# Substitutions at an antibody interface with KhpA

An arginine on a helix of KhpA, an RNA-binding protein from unclassified Elusimicrobiota, lay within reach of both chains of a designed antibody Fv. Around it, the site spread over helices, a loop and strands bearing both acidic and basic side chains.

Target sequence: MKDVLMYIIGSLVENPQAVKVGVAEDGDVVRFKLEVASSDRGKVIGKEGRVVKSIRTVLQTAAARQNKKVYLDID

Starting Fv: VH: EVQLVESGGGLVQPGGSLRLSCATSGFTLSGYSMSWVRQPPGKALEWLGFIRNDVDGSTTEYSASVKGRFSISRDNSQSILYLQMNTLRAEDSATYYCARSNYNSGALDYWGQGTSVTVSS VL: DIVMTQSPSSLAVSAGEKVTMSCKSSQSLLDEDLDDNYLAWYQQKPGQSPKLLIYWAPVRESGVPDRFTGSGSGTDFTLTINGVQAEDLAVYYCKQSYDLDTFGGGTKLELK

Here is the predicted structure of the unmutated complex.
Amino acid sequence: MKDVLMYIIGSLVENPQAVKVGVAEDGDVVRFKLEVASSDRGKVIGKEGRVVKSIRTVLQTAAARQNKKVYLDID
Amino acid sequence: EVQLVESGGGLVQPGGSLRLSCATSGFTLSGYSMSWVRQPPGKALEWLGFIRNDVDGSTTEYSASVKGRFSISRDNSQSILYLQMNTLRAEDSATYYCARSNYNSGALDYWGQGTSVTVSS
Amino acid sequence: DIVMTQSPSSLAVSAGEKVTMSCKSSQSLLDEDLDDNYLAWYQQKPGQSPKLLIYWAPVRESGVPDRFTGSGSGTDFTLTINGVQAEDLAVYYCKQSYDLDTFGGGTKLELK
């Protein structure tokens, strides 16, 4: 799941070297903490949150195949 | 790091106006939704409204209790959030907090220390 | 308007006890597509600003001790403190962010 997130974010941002992804796993729960450059924040979120909601949906769909719940924070 | 500092509170007469400021640092204000929350002495927290991030058009929403009397704005170049309060009433007496919203969860992850407003004749 | 109801309004416990408190919403806070609940818990110690404890119903904010546990979904949510400590004396608020924002009335925790 982390590799999928990193691939998608890398395709959206202008400053991929500023991308940081923290991962915390507790049983069947996985939380990602995403940091991007401030200038890239709007690209990851998208108008009305449409981009970030699509990212969350892909992650949760992948997590459900493994009986896990995923949360995505954008710092 | 992330800091929020409210100012501009004080004593005001009923029917008066007051503008509160929230100085922000440690993040780019334009990228975040920001809320105002108040707490009358000894009472519960009450959400007042928010201003959305710039990508969502910096539009505002208000609770029914203050809609039409209060307005939220910000100056991104100065990193200052504002609450303009008009037609003040005694029940508006409270500590006023600014808070930053997490985009995905809507949770208020950072809060200022608050500024006190007293509406009294 | 989503109404948030917390109970009890106050409770007193001994140090080391397990505490539960309830938060109920007038409408579901669940985004069924994402399976996410838009419910957060805040702690306010005397004379201090509120502090975020828990969001999305069960997710602890960084630095929050493991004794704090959030649970529930839809309209019924619970905050549990396993082994209350003196520093946990505070008022606890839930807040929905499904449709705008609404706080509950708070639960005051006191130590006997």
């Amino acid at each position: 799941m982390k590799d999928v997130l990193m691939y998608i974010i890398g395709s959206l941002v202008e400053n991929p070297q500023a991308v940081k992804v923290g991962v915390a796993e507790d049983g069947d729960v996985v939380r990602f903490k995403l940091e991007v450059a401030s200038s890239d924040r709007g690209k990851v979120i998208g108008k009305e949150g449409r981009v970030v909601k699509s990212i969350r949906t892909v992650l949760q769909t992948a997590a459900a195949r493994q009986n896990k719940k995923v949360y995505l924070d954008i710092d | 790091e992330v800091q929020l500092v409210e100012s501009g509170g004080g004593l005001v007469q009923p029917g008066g106006s007051l503008r509160l400021s929230c100085a922000t640092s440690g993040f780019t204000l334009s990228g975040y939704s920001m809320s105002w929350v108040r707490q009358p002495p000894g009472k519960a927290l009450e959400w007042l409204g928010f201003i959305r991030n710039d990508v969502d058009g910096s539009t505002t929403e208000y609770s029914a209790s203050v809609k039409g009397r209060f307005s939220i704005s910000r100056d991104n170049s100065q990193s200052i959030l504002y609450l303009q309060m008009n037609t003040l009433r005694a029940e508006d007496s409270a500590t006023y907090y600014c808070a930053r919203s997490n985009y995905n969860s809507g949770a208020l992850d950072y809060w200022g220390q608050g500024t006190s407003v007293t509406v009294s004749s | 308007d989503i109404v948030m109801t917390q109970s009890p309004s106050s409770l007193a416990v001994s140090a080391g006890e397990k505490v539960t408190m309830s938060c109920k919403s007038s409408q579901s806070l669940l985004d069924e597509d994402l399976d996410d609940n838009y419910l957060a818990w805040y702690q306010q110690k005397p004379g201090q600003s509120p502090k975020l404890l828990i969001y999305w119903a069960p997710v602890r904010e960084s630095g929050v001790p493991d004794r704090f546990t959030g649970s529930g979904s839809g309209t019924d949510f619970t905050l549990t403190i396993n082994g209350v400590q003196a520093e946990d004396l505070a008022v606890y608020y839930c807040k929905q962010s499904y449709d705008l924002d609404t706080f509950g009335g708070g639960t005051k925790l006191e130590l006997k």

All structures and outcomes described here came from computation, not from experiment. The prefixes H: and L: mark the antibody's heavy and light chains, and target residues have no prefix. Numbering runs sequentially along each chain and follows no antibody scheme.

In the starting model that arginine, R56, met H:N104, L:L34, L:D36 and L:Y38. H:Y103 rested on I45, G49 and V52, while L:W56 covered Y71, L72 and D73. Each trial was compared with the parent, the best design up to that point.

## 1. L:V59→F

Phenylalanine at L:59 in CDR-L2 weakened the modelled interaction. The ring kept valine's contact with Y71 and reached V29, but H:Y32 lost its hydrogen bond to R41 and L:Y55 its bond to D73. The added bulk may have shifted the wider interface, and valine stayed.

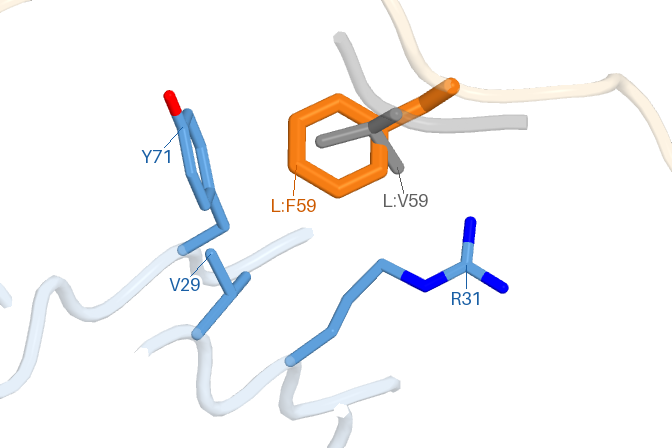
L:V59→F near V29, R31 and Y71, with the old side chain gray, the new one orange and target residues blue. The close-ups each come from a single predicted structure, whose polar contacts are dashed; the description keeps to bonds found in a majority of the models.

## 2. H:N104→D

This CDR-H3 substitution scored below the parent and was dropped. Aspartate formed a salt bridge with R56 but gave up asparagine's hydrogen bond to the L72 backbone. Its side chain cannot donate such a bond, and the charge apparently did not compensate.

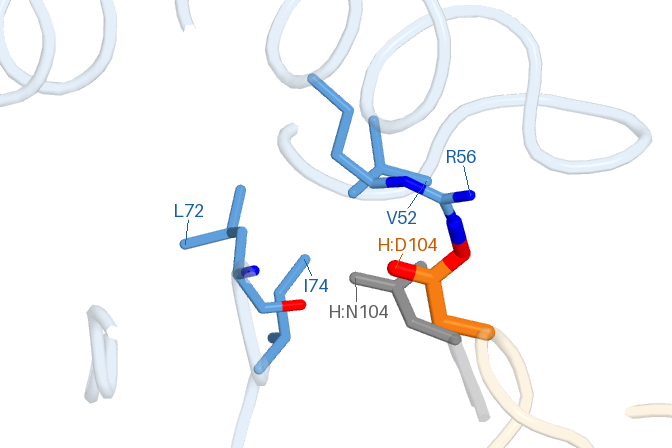
H:N104→D with V52, R56, L72 and I74.

## 3. L:D101→N

Removing this CDR-L3 charge left predicted binding about the same, so the parent stood. Neither aspartate nor asparagine made lasting contact with the target.

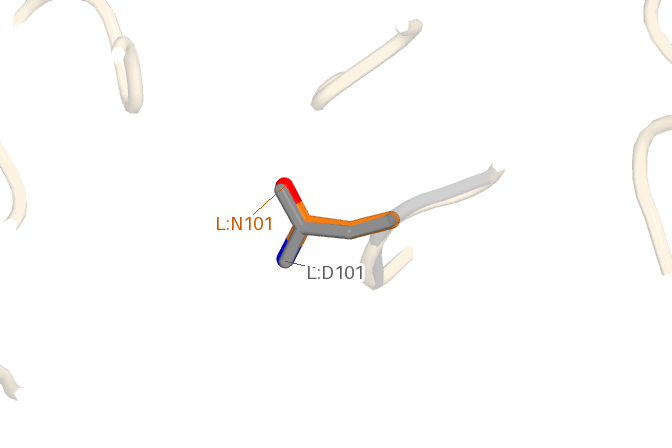
L:D101→N, with no target residue near enough to draw.

## 4. L:D36→E

Lengthening this CDR-L1 acid strengthened the modelled interaction, and the variant became the parent. Glutamate kept the R56 salt bridge and the contact with Y71 but released K69. Elsewhere, H:N102 gained a hydrogen bond to D73, H:N104 gained one to R56, and L:V59 met R31. The extra methylene may have let the neighbouring loops settle more favorably.

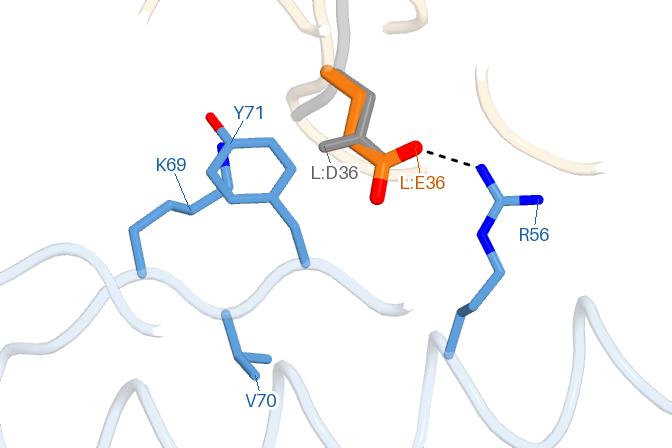
L:D36→E with R56, K69, V70 and Y71.

## 5. L:P58→H

With histidine at L:58 in CDR-L2, the design scored far below the parent and was discarded. Proline had only grazed Y71. The variant could not be placed reliably, so its contacts offered no explanation.

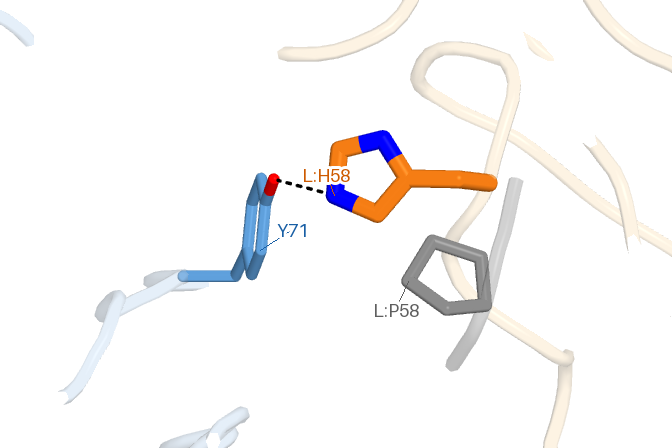
L:P58→H beside Y71.

## 6. L:Y55→D

This framework substitution was predicted to diminish binding sharply, and tyrosine stayed. It had hydrogen-bonded to R31 and D73 while lying against the latter. Aspartate paired with R31 but put a negative charge beside D73, and L:W56 lost its packing against L72 and D73. Repulsion and the missing ring probably both contributed.

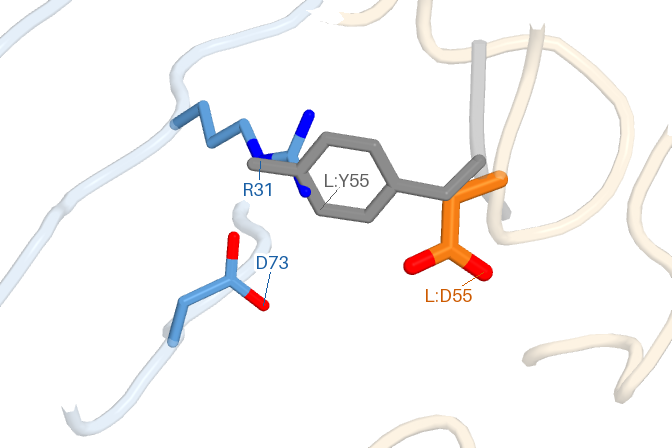
L:Y55→D with R31 and D73.

## 7. H:D109→Q

Glutamine at H:109 in CDR-H3 was predicted to boost binding and was carried forward. Aspartate had sat near the similarly charged D75, whereas the neutral amide hydrogen-bonded to D73. Trading a likely repulsion for a hydrogen-bond donor seemed to suit this acidic end of the target.

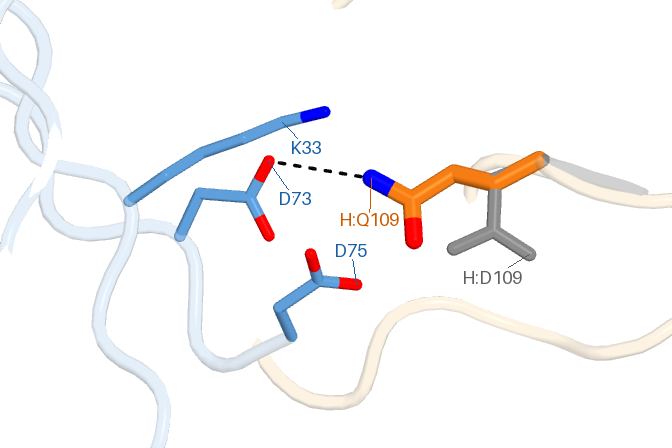
H:D109→Q with K33, D73 and D75.

## 8. L:R60→H

The modelled interaction grew weaker with histidine at this CDR-L2 position, so arginine remained. Its salt bridge to D26 gave way to glancing contacts with D26 and R31, and H:R100 lost its bridge to D75. Histidine, shorter and mostly uncharged, was presumably a poor partner for D26.

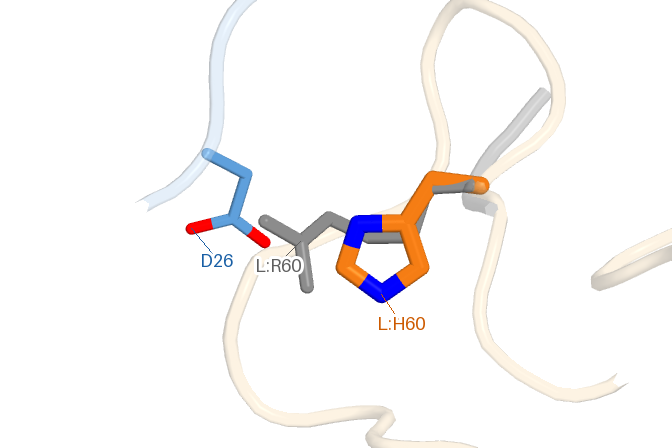
L:R60→H beside D26.

## 9. H:N104→T

Threonine at H:104 in CDR-H3 scored above the parent and replaced it. Like asparagine, it lay against R56 and hydrogen-bonded to the L72 backbone, although its bond to R56 now came from the main chain. It also packed against V52 and I74. A small branched residue with both a hydroxyl and a methyl group appeared to match this partly polar, partly hydrophobic spot.

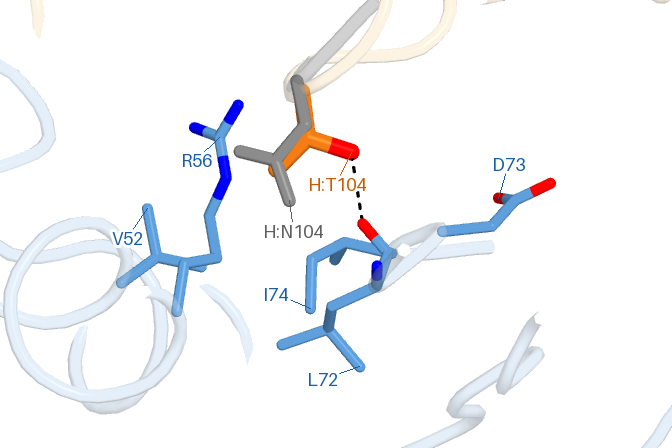
H:N104→T with V52, R56, L72, D73 and I74.

## 10. H:D54→E

A longer acid at this CDR-H2 position scored about level with the parent and was not kept. Neither side chain engaged the target consistently.

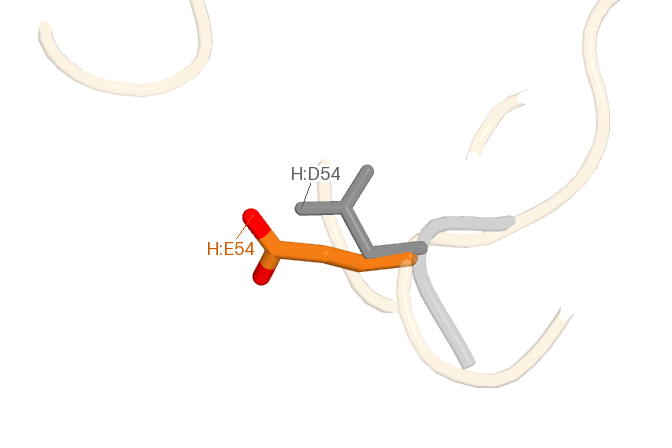
H:D54→E, with no target residue within drawing range.

## 11. L:D101→N

Repeated on the newer parent, this CDR-L3 substitution again made little difference to predicted binding. The position still had no stable target partner, and aspartate stayed.

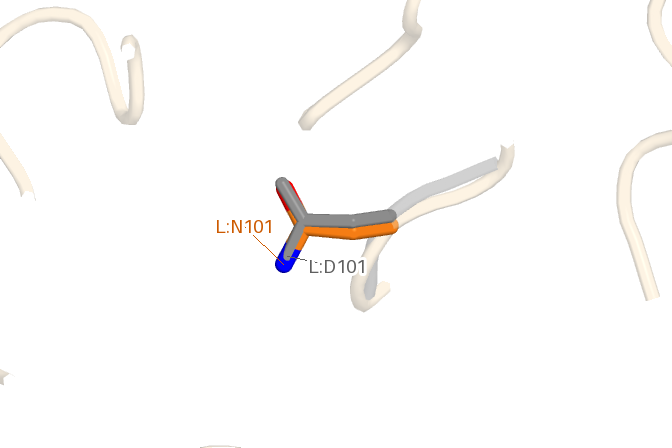
L:D101→N, with no target residue close enough to appear.

## 12. H:T104→Y

Tyrosine at this CDR-H3 position made the modelled interaction much weaker and was rejected. It lay against K53, abandoning threonine's contacts with V52, R56, L72 and I74. H:N102 and H:Q109 lost their hydrogen bonds to D73, and H:Y103 its bond to the G49 backbone. The ring was probably too large for the space and displaced the loop.

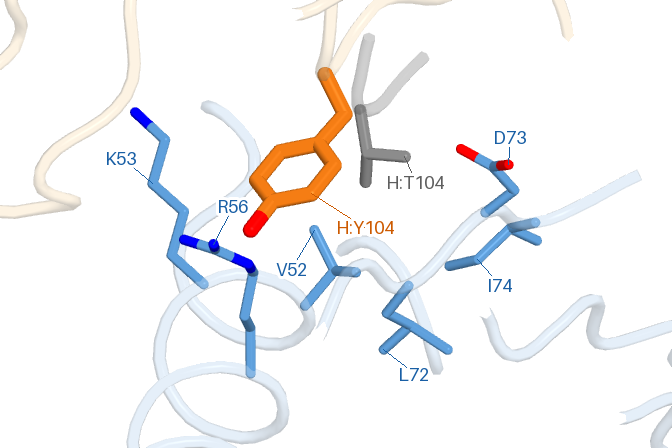
H:T104→Y with V52, K53, R56, L72, D73 and I74.

## 13. L:E36→D

Restoring the original CDR-L1 aspartate was predicted to diminish binding, so glutamate remained. The shorter acid kept R56 and Y71 and regained K69, but L:D35 lost its own K69 salt bridge and H:T104 its backbone bond to R56. As in trial 4, the effect on neighbours seemed to outweigh an added bridge from L:36 itself.

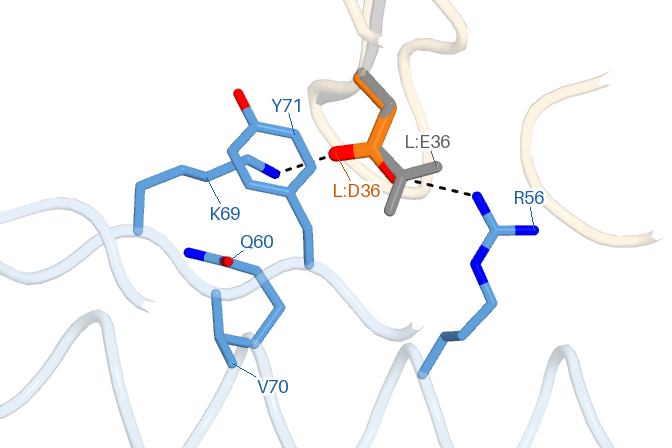
L:E36→D with R56, Q60, K69, V70 and Y71.

## 14. L:P58→V

Valine at L:58 in CDR-L2 left the modelled interaction essentially unchanged, and proline was retained. Valine packed against Y71, which proline only brushed, while the bridge from L:D35 to K69 disappeared. The gain and loss may have cancelled.

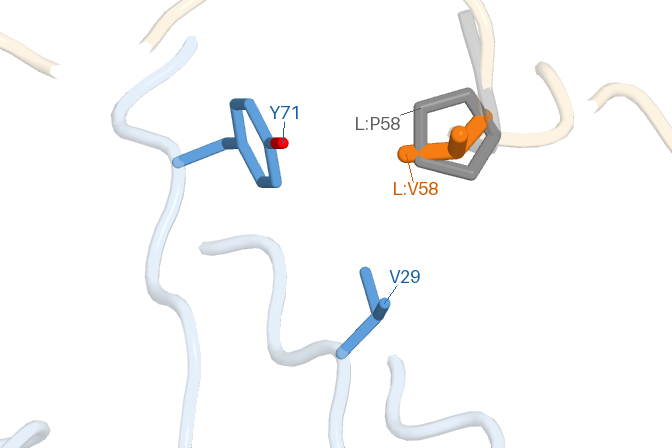
L:P58→V with V29 and Y71.

## 15. L:E36→Y

This CDR-L1 substitution scored far below the parent and was set aside. Tyrosine lay against R56, K69 and Y71 and hydrogen-bonded to the V70 and L72 backbone, but the R56 salt bridge was gone. In CDR-H3, H:T104 lost its bond to L72, H:Q109 its bond to D73, and H:Y103 its contact with V52. The ring may have made its contacts at that loop's expense.

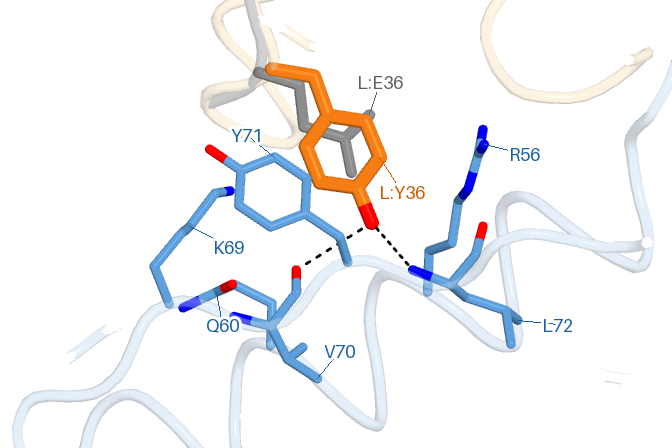
L:E36→Y with R56, Q60, K69, V70, Y71 and L72.

## 16. H:Y32→K

Predicted binding diminished with lysine at this CDR-H1 position, and tyrosine stayed. It had packed against R41 and D75 and hydrogen-bonded to R41. Lysine preserved only the bond to the D75 backbone and brought a positive charge near R41, a likely repulsion. H:Y103 also lost hold of G49, and H:T104 of V52.

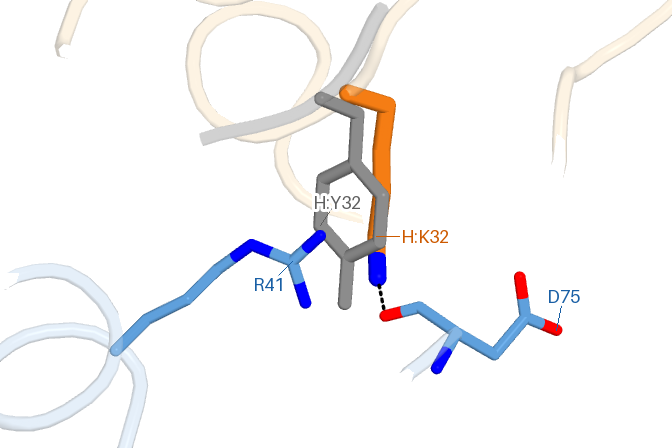
H:Y32→K with R41 and D75.

## 17. L:E61→D

Shortening this CDR-L2 acid gave a design that scored on a par with the parent, which was kept. Aspartate held the K33 salt bridge and lost the one to R31, but it also withdrew from the like charge of D73, perhaps an even trade.

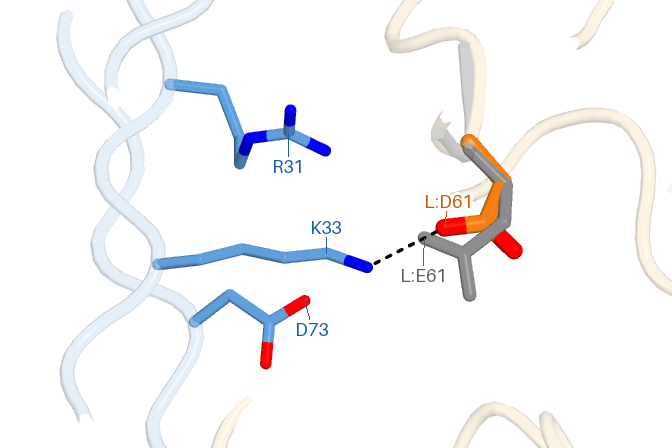
L:E61→D with R31, K33 and D73.

## The resulting design

The best design came from trial 9 and combined L:D36→E + H:D109→Q + H:N104→T. It scored far above the starting Fv, and its interface was predicted with confidence.

Final Fv: VH: EVQLVESGGGLVQPGGSLRLSCATSGFTLSGYSMSWVRQPPGKALEWLGFIRNDVDGSTTEYSASVKGRFSISRDNSQSILYLQMNTLRAEDSATYYCARSNYTSGALQYWGQGTSVTVSS VL: DIVMTQSPSSLAVSAGEKVTMSCKSSQSLLDEDLDENYLAWYQQKPGQSPKLLIYWAPVRESGVPDRFTGSGSGTDFTLTINGVQAEDLAVYYCKQSYDLDTFGGGTKLELK

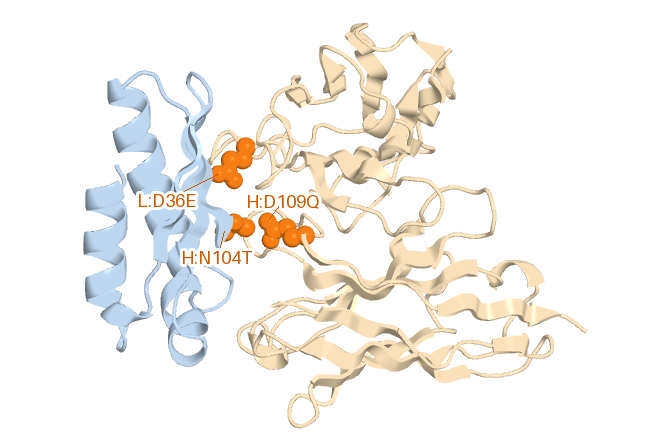
The whole final complex, with the target pale blue, the binder pale orange and the side chains that differ from the start as orange spheres.

## What KhpA wants from a binder

Around R56, the predictions favored glutamate at L:36 over aspartate or tyrosine, together with a small threonine at H:104 that bonded to the L72 backbone while touching V52 and I74. Near D73 and D75, they preferred neutral hydrogen-bond donors to aspartate: glutamine at H:109 and tyrosine at L:55. They also favored tyrosine at H:32 against R41 and arginine at L:60 opposite D26. H:Y103 and L:W56 supplied aromatic packing in both the starting and final models, although neither was varied.

The models argued against like charges beside D73, D75 or R41, against aromatic rings at H:104, L:36 and L:59, and, with less structural certainty, against histidine at L:58. Conservative changes at H:54, L:61 and L:101 mattered little. Several substitutions made a new salt bridge or packing contact yet scored below the parent as others were lost, so the predictions favored side chains that fitted their own spot while preserving the surrounding interface.